Designing a minibinder against a Pedobacter phosphopantetheinyl transferase

The site on this 4'-phosphopantetheinyl transferase from Pedobacter posed a problem of mixed chemistry. Aromatic and aliphatic side chains lay among carboxylates, lysines and arginines, so a binder had to cover oily surface without stranding charges away from water or a partner. All structures and effects on binding described here came from computation, not measurement.

Target sequence: MKDILFNDEPSWSRYNKDLGLERNAIHIFKIETDSFYEQIKLLYNNVLSEAELIKANRYAQIKDKKRHIVSRYALRNILSDFTGTGASSIQFLYTAGKKPYLKEIEFNVTHSNNAVLIAVSDQLIGIDMEYINKDFDYKILIPTVFNQPEQQFIDSGLNRLICFYLLWTRKEAFLKATGEGLTDTMDQVNSLQPVITRGDLGFHVKSLLINGSYMMSLATENNNDQIYYWNYE

Starting binder, 78 residues: MSDIRVRFELDRDQYDRFAERFSRFLGGKESVEDYVKRYDGGEVRVFEEGGRVVVELDAEDLLDNFFARQMVFLIRAR

Structure prediction before any mutation:
Amino acid sequence: MKDILFNDEPSWSRYNKDLGLERNAIHIFKIETDSFYEQIKLLYNNVLSEAELIKANRYAQIKDKKRHIVSRYALRNILSDFTGTGASSIQFLYTAGKKPYLKEIEFNVTHSNNAVLIAVSDQLIGIDMEYINKDFDYKILIPTVFNQPEQQFIDSGLNRLICFYLLWTRKEAFLKATGEGLTDTMDQVNSLQPVITRGDLGFHVKSLLINGSYMMSLATENNNDQIYYWNYE
Amino acid sequence: MSDIRVRFELDRDQYDRFAERFSRFLGGKESVEDYVKRYDGGEVRVFEEGGRVVVELDAEDLLDNFFARQMVFLIRAR
């Protein structure tokens, strides 16, 4: 039996900062990499830092370079809208695991294929999005990543690949929210639960299928937060 | 900016198991070495040092890239 952990995909609104940015809400920005790159390809040198430009030029594949550029450009401009700091003037701090952060606002970035998501909140937040690749052989991950109830959920699903990405993104979103990063104990992150806990931390995890092509999971501290879904164009 | 890498040191048997598993993960279409040359999610390095095989991944890419994260789990797999 399929256990329904999905929310219905919401309508994505065209982003307009003049409509007000409620700081007590969660904001999720969706960026389409190829089209957005075409808009910013003559502009991004003035916004990205020297270090970000150097990293962009280290990618062997142009699609990875574009995705890095788009992600950092959008991130800087979105955070500028929330903080009032100029996009090129934002100075990121980094965790020991090299996750960028700011002291005044929480954010989290994920990307896959031709899409970037950026989540912004006043509270701890984690987001993960994966393009559903039908050629992916997920079975070799099963013994390491999933506990027995999760393996049974995937094996019993009508679409096993979808079930895999569902549980995977739920684990990743949670781990991003805790800041834990790389862990040996993925199977101890119980992705079937609507609230996932680890130590004293608990996060509500919600999942969406975006356009039938991407699985997205979001981990938040509160279940009742307003969530805004923006197309960032 | 920090350019910090996550580093795994493997003996030959550990590396060979990882490499075979990662090739299967990619559908048997390419080797780890071929993937490293064209890896689309970031920088991955594989080299020998002190009689061991070293696999290094960009720390920022481990946060954001599905395939980089998969390498870690496949390295750890028994």

Each step edited the parent, meaning the best binder design up to that point.

1. D64T replaced an aspartate in the binder's second helix that rested against target His111. The result was a predicted loss, and the parent stayed. The variant could not be placed reliably on the target, so no contacts were available to explain why threonine fared worse in this background.

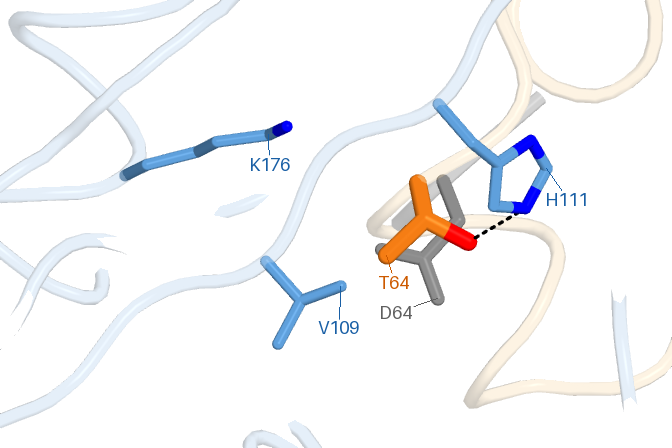
D64T near target Val109, His111 and Lys176, with the old side chain gray, the new one orange and target residues blue. Only one of the repeated predictions is pictured each time, with dashes for its possible hydrogen bonds; the text follows the consensus of the predictions, so the two can differ.

2. F25V changed a first-helix phenylalanine that lay against target Phe136, Ile140 and Leu141. This edit was expected to enhance affinity and was carried forward. Val25 retained only the Phe136 contact, while binder Phe67 now reached that target ring too. Removing bulk may have let the neighboring side chains settle more comfortably on this hydrophobic patch.

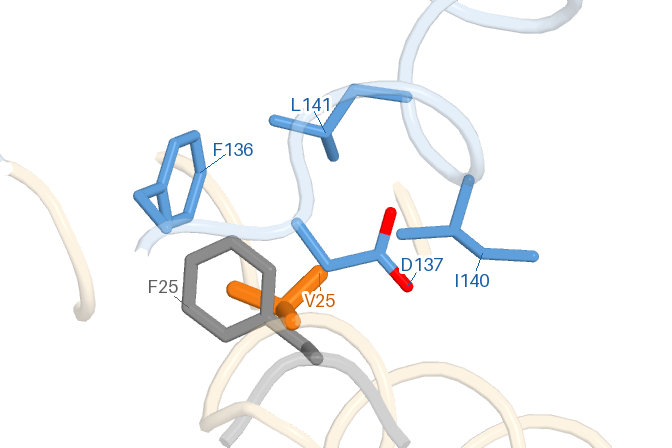
F25V beside target Phe136, Asp137, Ile140 and Leu141.

3. R24F, E60D, D64Y and F66V came together. In the parent, Arg24 touched target Ile140, Glu60 formed salt bridges with target Lys55 and Arg72, and Asp64 met target His111 and paired with Lys176. Binder Phe66 sat against target Glu130, Phe136, Phe164 and Trp168. A large predicted loss followed, and the set was dropped. With no dependable model of the complex, the blame could not be divided among the edits.

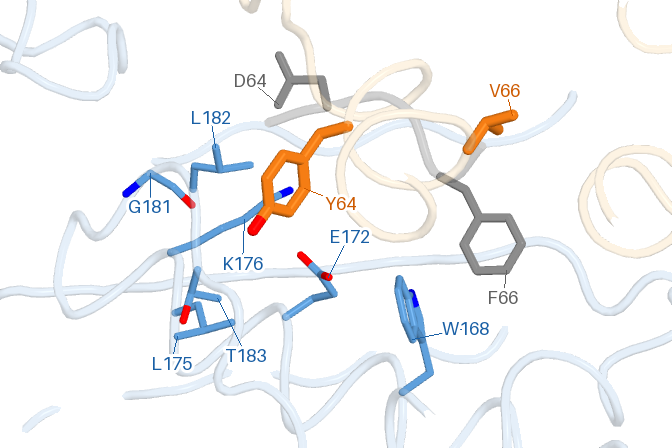
F66V and D64Y overlaid on the parent's pose, near target Trp168, Glu172, Lys176 and Leu182.

4. D64Y alone replaced the binder aspartate that touched target His111 and paired with Lys176. It was expected to hurt badly and was not kept. No trustworthy placement emerged, but a bulky ring may have been hard to fit where a short polar side chain had been. This edit could have sufficed for the loss in step 3, though that did not clear the other three.

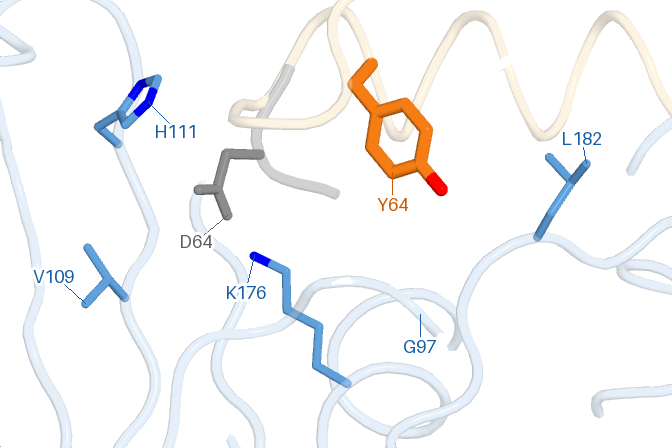
D64Y superimposed on the parent's pose, with target Val109, His111 and Lys176.

5. L26Q, L63W, D64T and F73I spanned all three helices. Binder Leu26 had no consistent partner, Leu63 touched target Lys99 and Gly181, Asp64 met target His111 and Lys176, and Phe73 lay on target Trp168 and Met186. The combination gave a large predicted gain and became the parent. Trp63 hydrogen-bonded to the backbone of target Gly97, lay across Gly97, Lys98, Lys99, Lys176, Gly179 and Gly181, and bonded to Lys176 through its own backbone. An indole plausibly suited this surface, offering a flat face to glycines and lysine stems, plus an NH donor. Ile73 kept the old partners and added target Thr144 and Val145, Thr64 touched target His111, and Gln26 only grazed target Asp135 and Phe136. Elsewhere, salt bridges were rearranged and binder Val25 gained a backbone hydrogen bond with target Asp137. No edit could be credited alone, but D64T, unfavorable in step 1, was tolerated in this company.

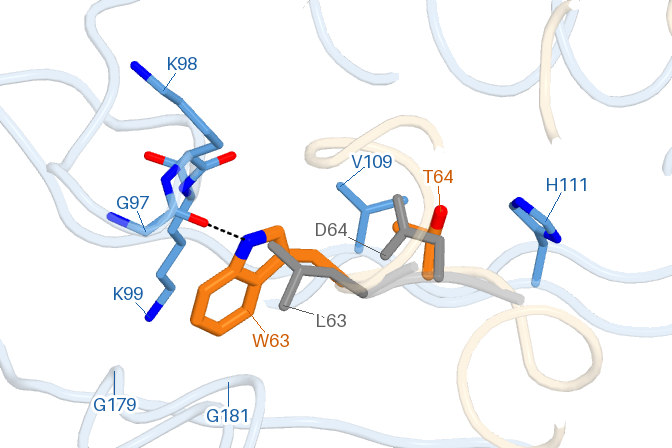
L63W and D64T among target Gly97, Lys98, Lys99, His111, Gly179 and Gly181.

6. I4R put a positive charge in a binder loop where isoleucine had leaned on target Lys98. Predicted affinity was essentially unchanged, so the parent kept Ile4. The arginine lay against target Tyr94 instead, apparently trading one contact for another of similar worth.

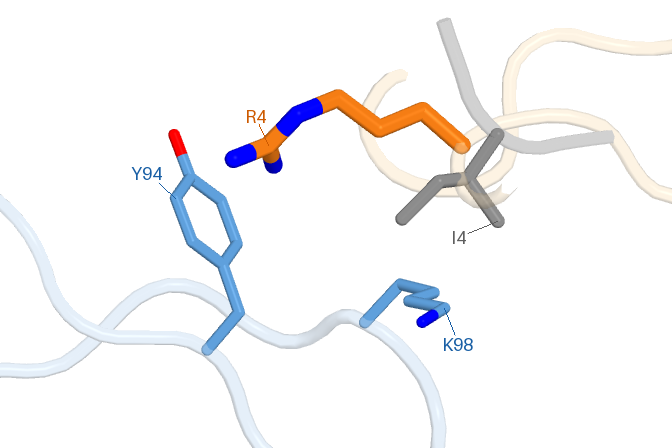
I4R with target Tyr94 and Lys98.

7. K29E reversed the charge of a binder loop lysine that formed a salt bridge with target Asp135. The edit was expected to reduce affinity and was discarded. Glu29 found no lasting partner, probably because an attraction to the aspartate had become a repulsion.

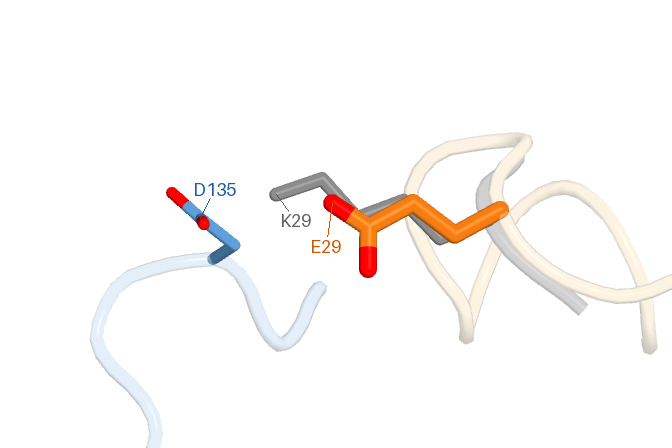
K29E next to target Asp135.

8. L74Y exchanged a third-helix leucine that touched target Leu141. The predicted loss was large, and Leu74 stayed. The variant's position on the target was too uncertain to read contacts from. A longer, rigid side chain with a hydroxyl tip may have fitted poorly against this aliphatic surface.

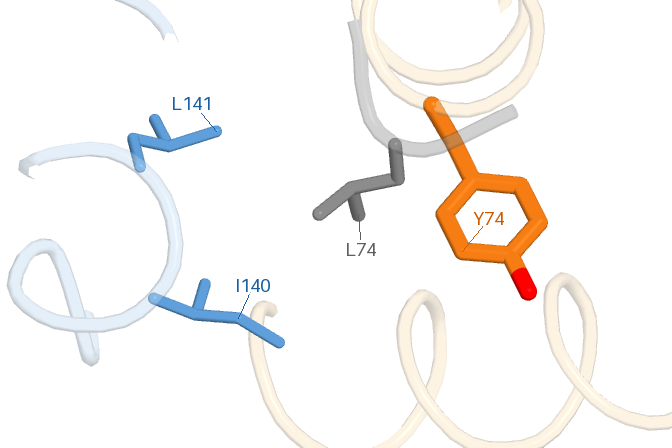
L74Y beside target Ile140 and Leu141.

9. F66L removed the third-helix ring that, in this parent, nestled among target Glu130, Phe136, Tyr165 and Trp168. It was expected to hurt, and the parent stood. Leu66 held none of those contacts consistently. Hydrophobicity alone seemed insufficient, since leucine lacked the reach and flat face that phenylalanine offered the target's aromatic rings.

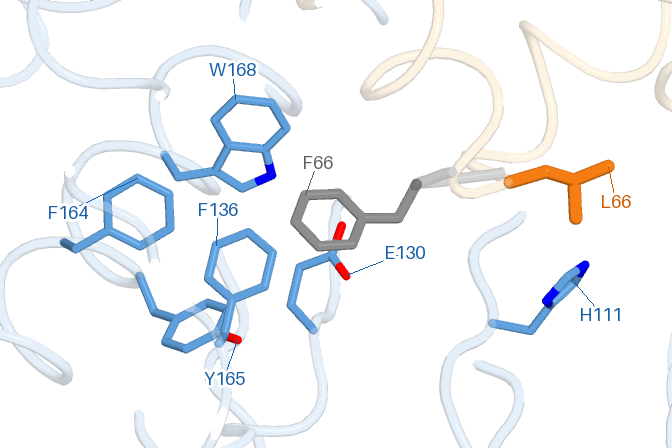
F66L among target Glu130, Phe136, Phe164, Tyr165 and Trp168.

10. R38E reversed a charge in a binder loop. The arginine had a backbone hydrogen bond with target Ala60 and a salt bridge with target Asp64, but also lay near the target's positive Arg67. A predicted gain made this variant the parent. Glu38 itself had no regular contact, yet binder Asp3 and Glu30 formed salt bridges with target Arg58 and Lys63, respectively, and the backbone of binder Asp34 bonded to target Gln61. Some contacts with target Tyr59 and Leu182 disappeared. The benefit was probably indirect, arising from relieved repulsion or a resettled loop.

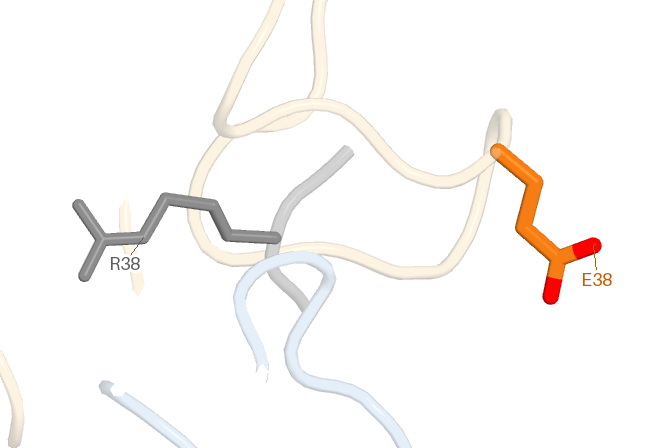
R38E, with the earlier binder laid onto the new pose and no target residue near enough to draw.

11. F66M substituted methionine for the binder ring lying against target Glu130, Phe136, Tyr165 and Trp168. This was a predicted loss, and Phe66 was retained. Met66 reached target Glu130 and Trp168 but missed Phe136 and Tyr165. Together with the leucine result, this suggested that the pocket preferred an aromatic ring to either a branched or a flexible chain.

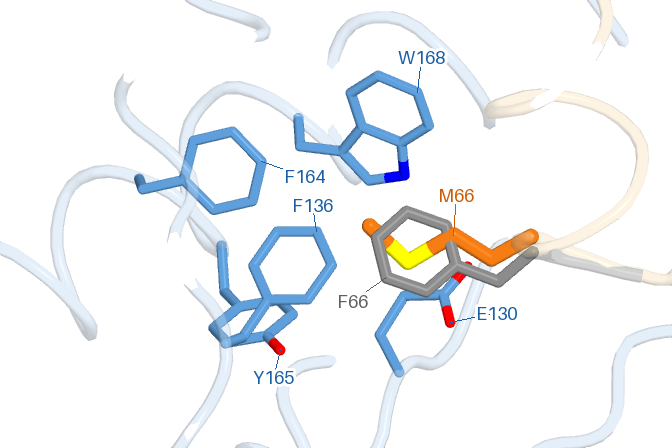
F66M with target Glu130, Phe136, Tyr165 and Trp168.

12. I4R was tried on the newer parent, where Ile4 still touched target Lys98. This time it was expected to reduce affinity sharply, and it was rejected. No reliable complex was obtained, leaving the cause unclear. The parent differed from that of step 6 only by R38E, which suggested that one loop edit had changed what another position could tolerate.

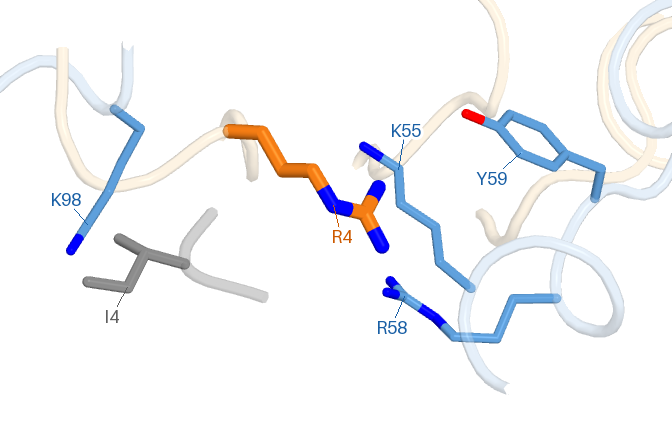
I4R overlaid on the parent's pose, near target Lys55, Arg58, Tyr59 and Lys98.

13. R69K altered a third-helix arginine that paired with target Glu172 and lay along Trp168 and Leu182. The edit was expected to help and was carried forward. Lys69 preserved those contacts and added a salt bridge with target Asp128. Its compact ammonium group may have fitted between the carboxylates well enough to outweigh the nearby positive charge of target Lys176 and a lost bridge between binder Asp58 and target Arg58.

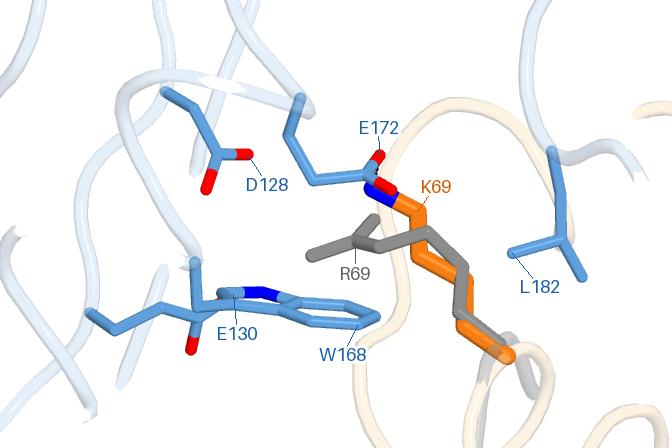
R69K among target Asp128, Glu130, Trp168, Glu172 and Leu182.

14. V25I enlarged the binder valine that touched target Phe136 and Ile140 and shared a backbone hydrogen bond with Asp137. Little change in affinity was predicted, so Val25 remained. Ile25 kept the bond and the Phe136 contact but met target Leu141 in place of Ile140, while binder Arg21 and Leu74 lost their contacts with that patch. The extra carbon seemed merely to redistribute the packing.

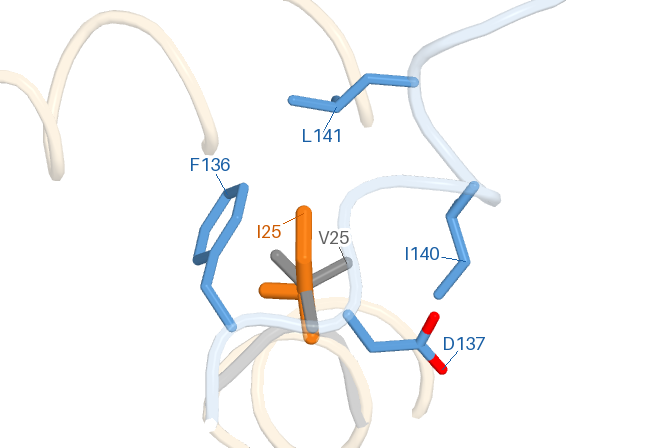
V25I beside target Phe136, Asp137, Ile140 and Leu141.

15. V36F placed a ring in a binder loop where valine only brushed target Ala60. It brought a large predicted loss and was dropped. Phe36 made no persistent contact, binder Glu30 lost target Lys63, and binder Asp34 and Tyr35 lost target Gln61. The bulk may have displaced the loop, at a cost that new polar contacts with target Lys55 and His111 did not repay.

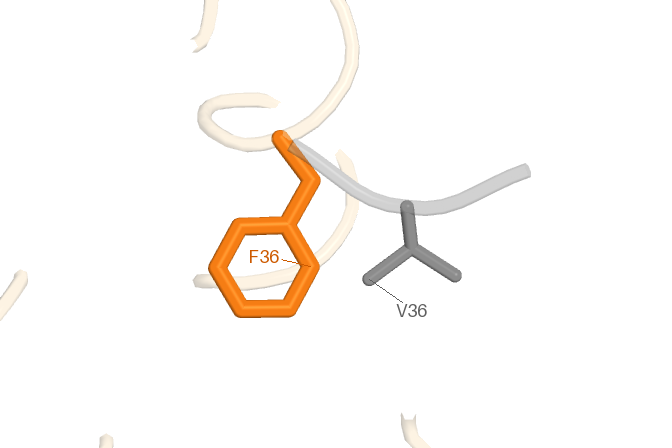
V36F, with the earlier binder superimposed on the new pose and no target residue within drawing range.

16. E30D shortened the binder loop glutamate that paired with target Lys63. The predicted effect was about neutral, and the parent was kept. Asp30 only skimmed target Gln61 and Lys63, and binder Arg24 lost its contact with target Ile140. The salt bridge apparently contributed little by itself, as is common when water competes for both charges.

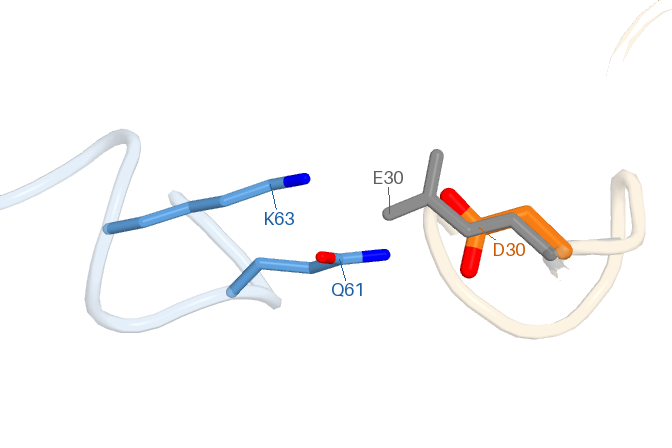
E30D near target Gln61 and Lys63.

The best design overall came from step 13. It carried F25V, L26Q, R38E, L63W, D64T, R69K and F73I, and showed a large predicted gain over the start, with a confidently modelled interface.

Final binder: MSDIRVRFELDRDQYDRFAERFSRVQGGKESVEDYVKEYDGGEVRVFEEGGRVVVELDAEDLWTNFFAKQMVILIRAR

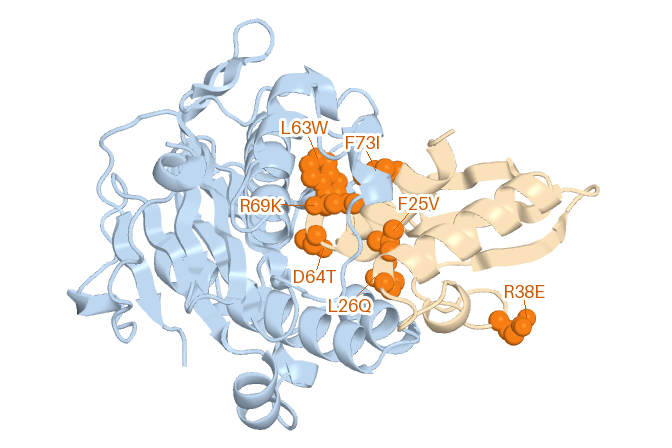
The final complex, with the target pale blue, the binder pale orange and side chains that differ from the start as orange spheres.

For this target, the predictions favored an interface built around the binder's second and third helices. Single edits supported an aromatic ring at binder position 66 against target Phe136 and Trp168, lysine at 69 between target Asp128 and Glu172, and leucine over tyrosine at 74 beside target Leu141. Binder Trp63 across the target's glycine-bearing loops, Thr64 on target His111 and Ile73 on target Thr144, Val145 and Trp168 were favored only as a group that included Gln26.

Around that core, the predictions preferred a modest aliphatic residue at binder position 25, lysine at 29 near target Asp135, and glutamate over arginine at 38, while either acid served at 30. They disfavored tyrosine at binder positions 64 and 74, phenylalanine at 36, glutamate at 29 and removal of the ring at 66. Isoleucine was the safer choice at position 4, where arginine was predicted to be neutral in one parent and very costly in another.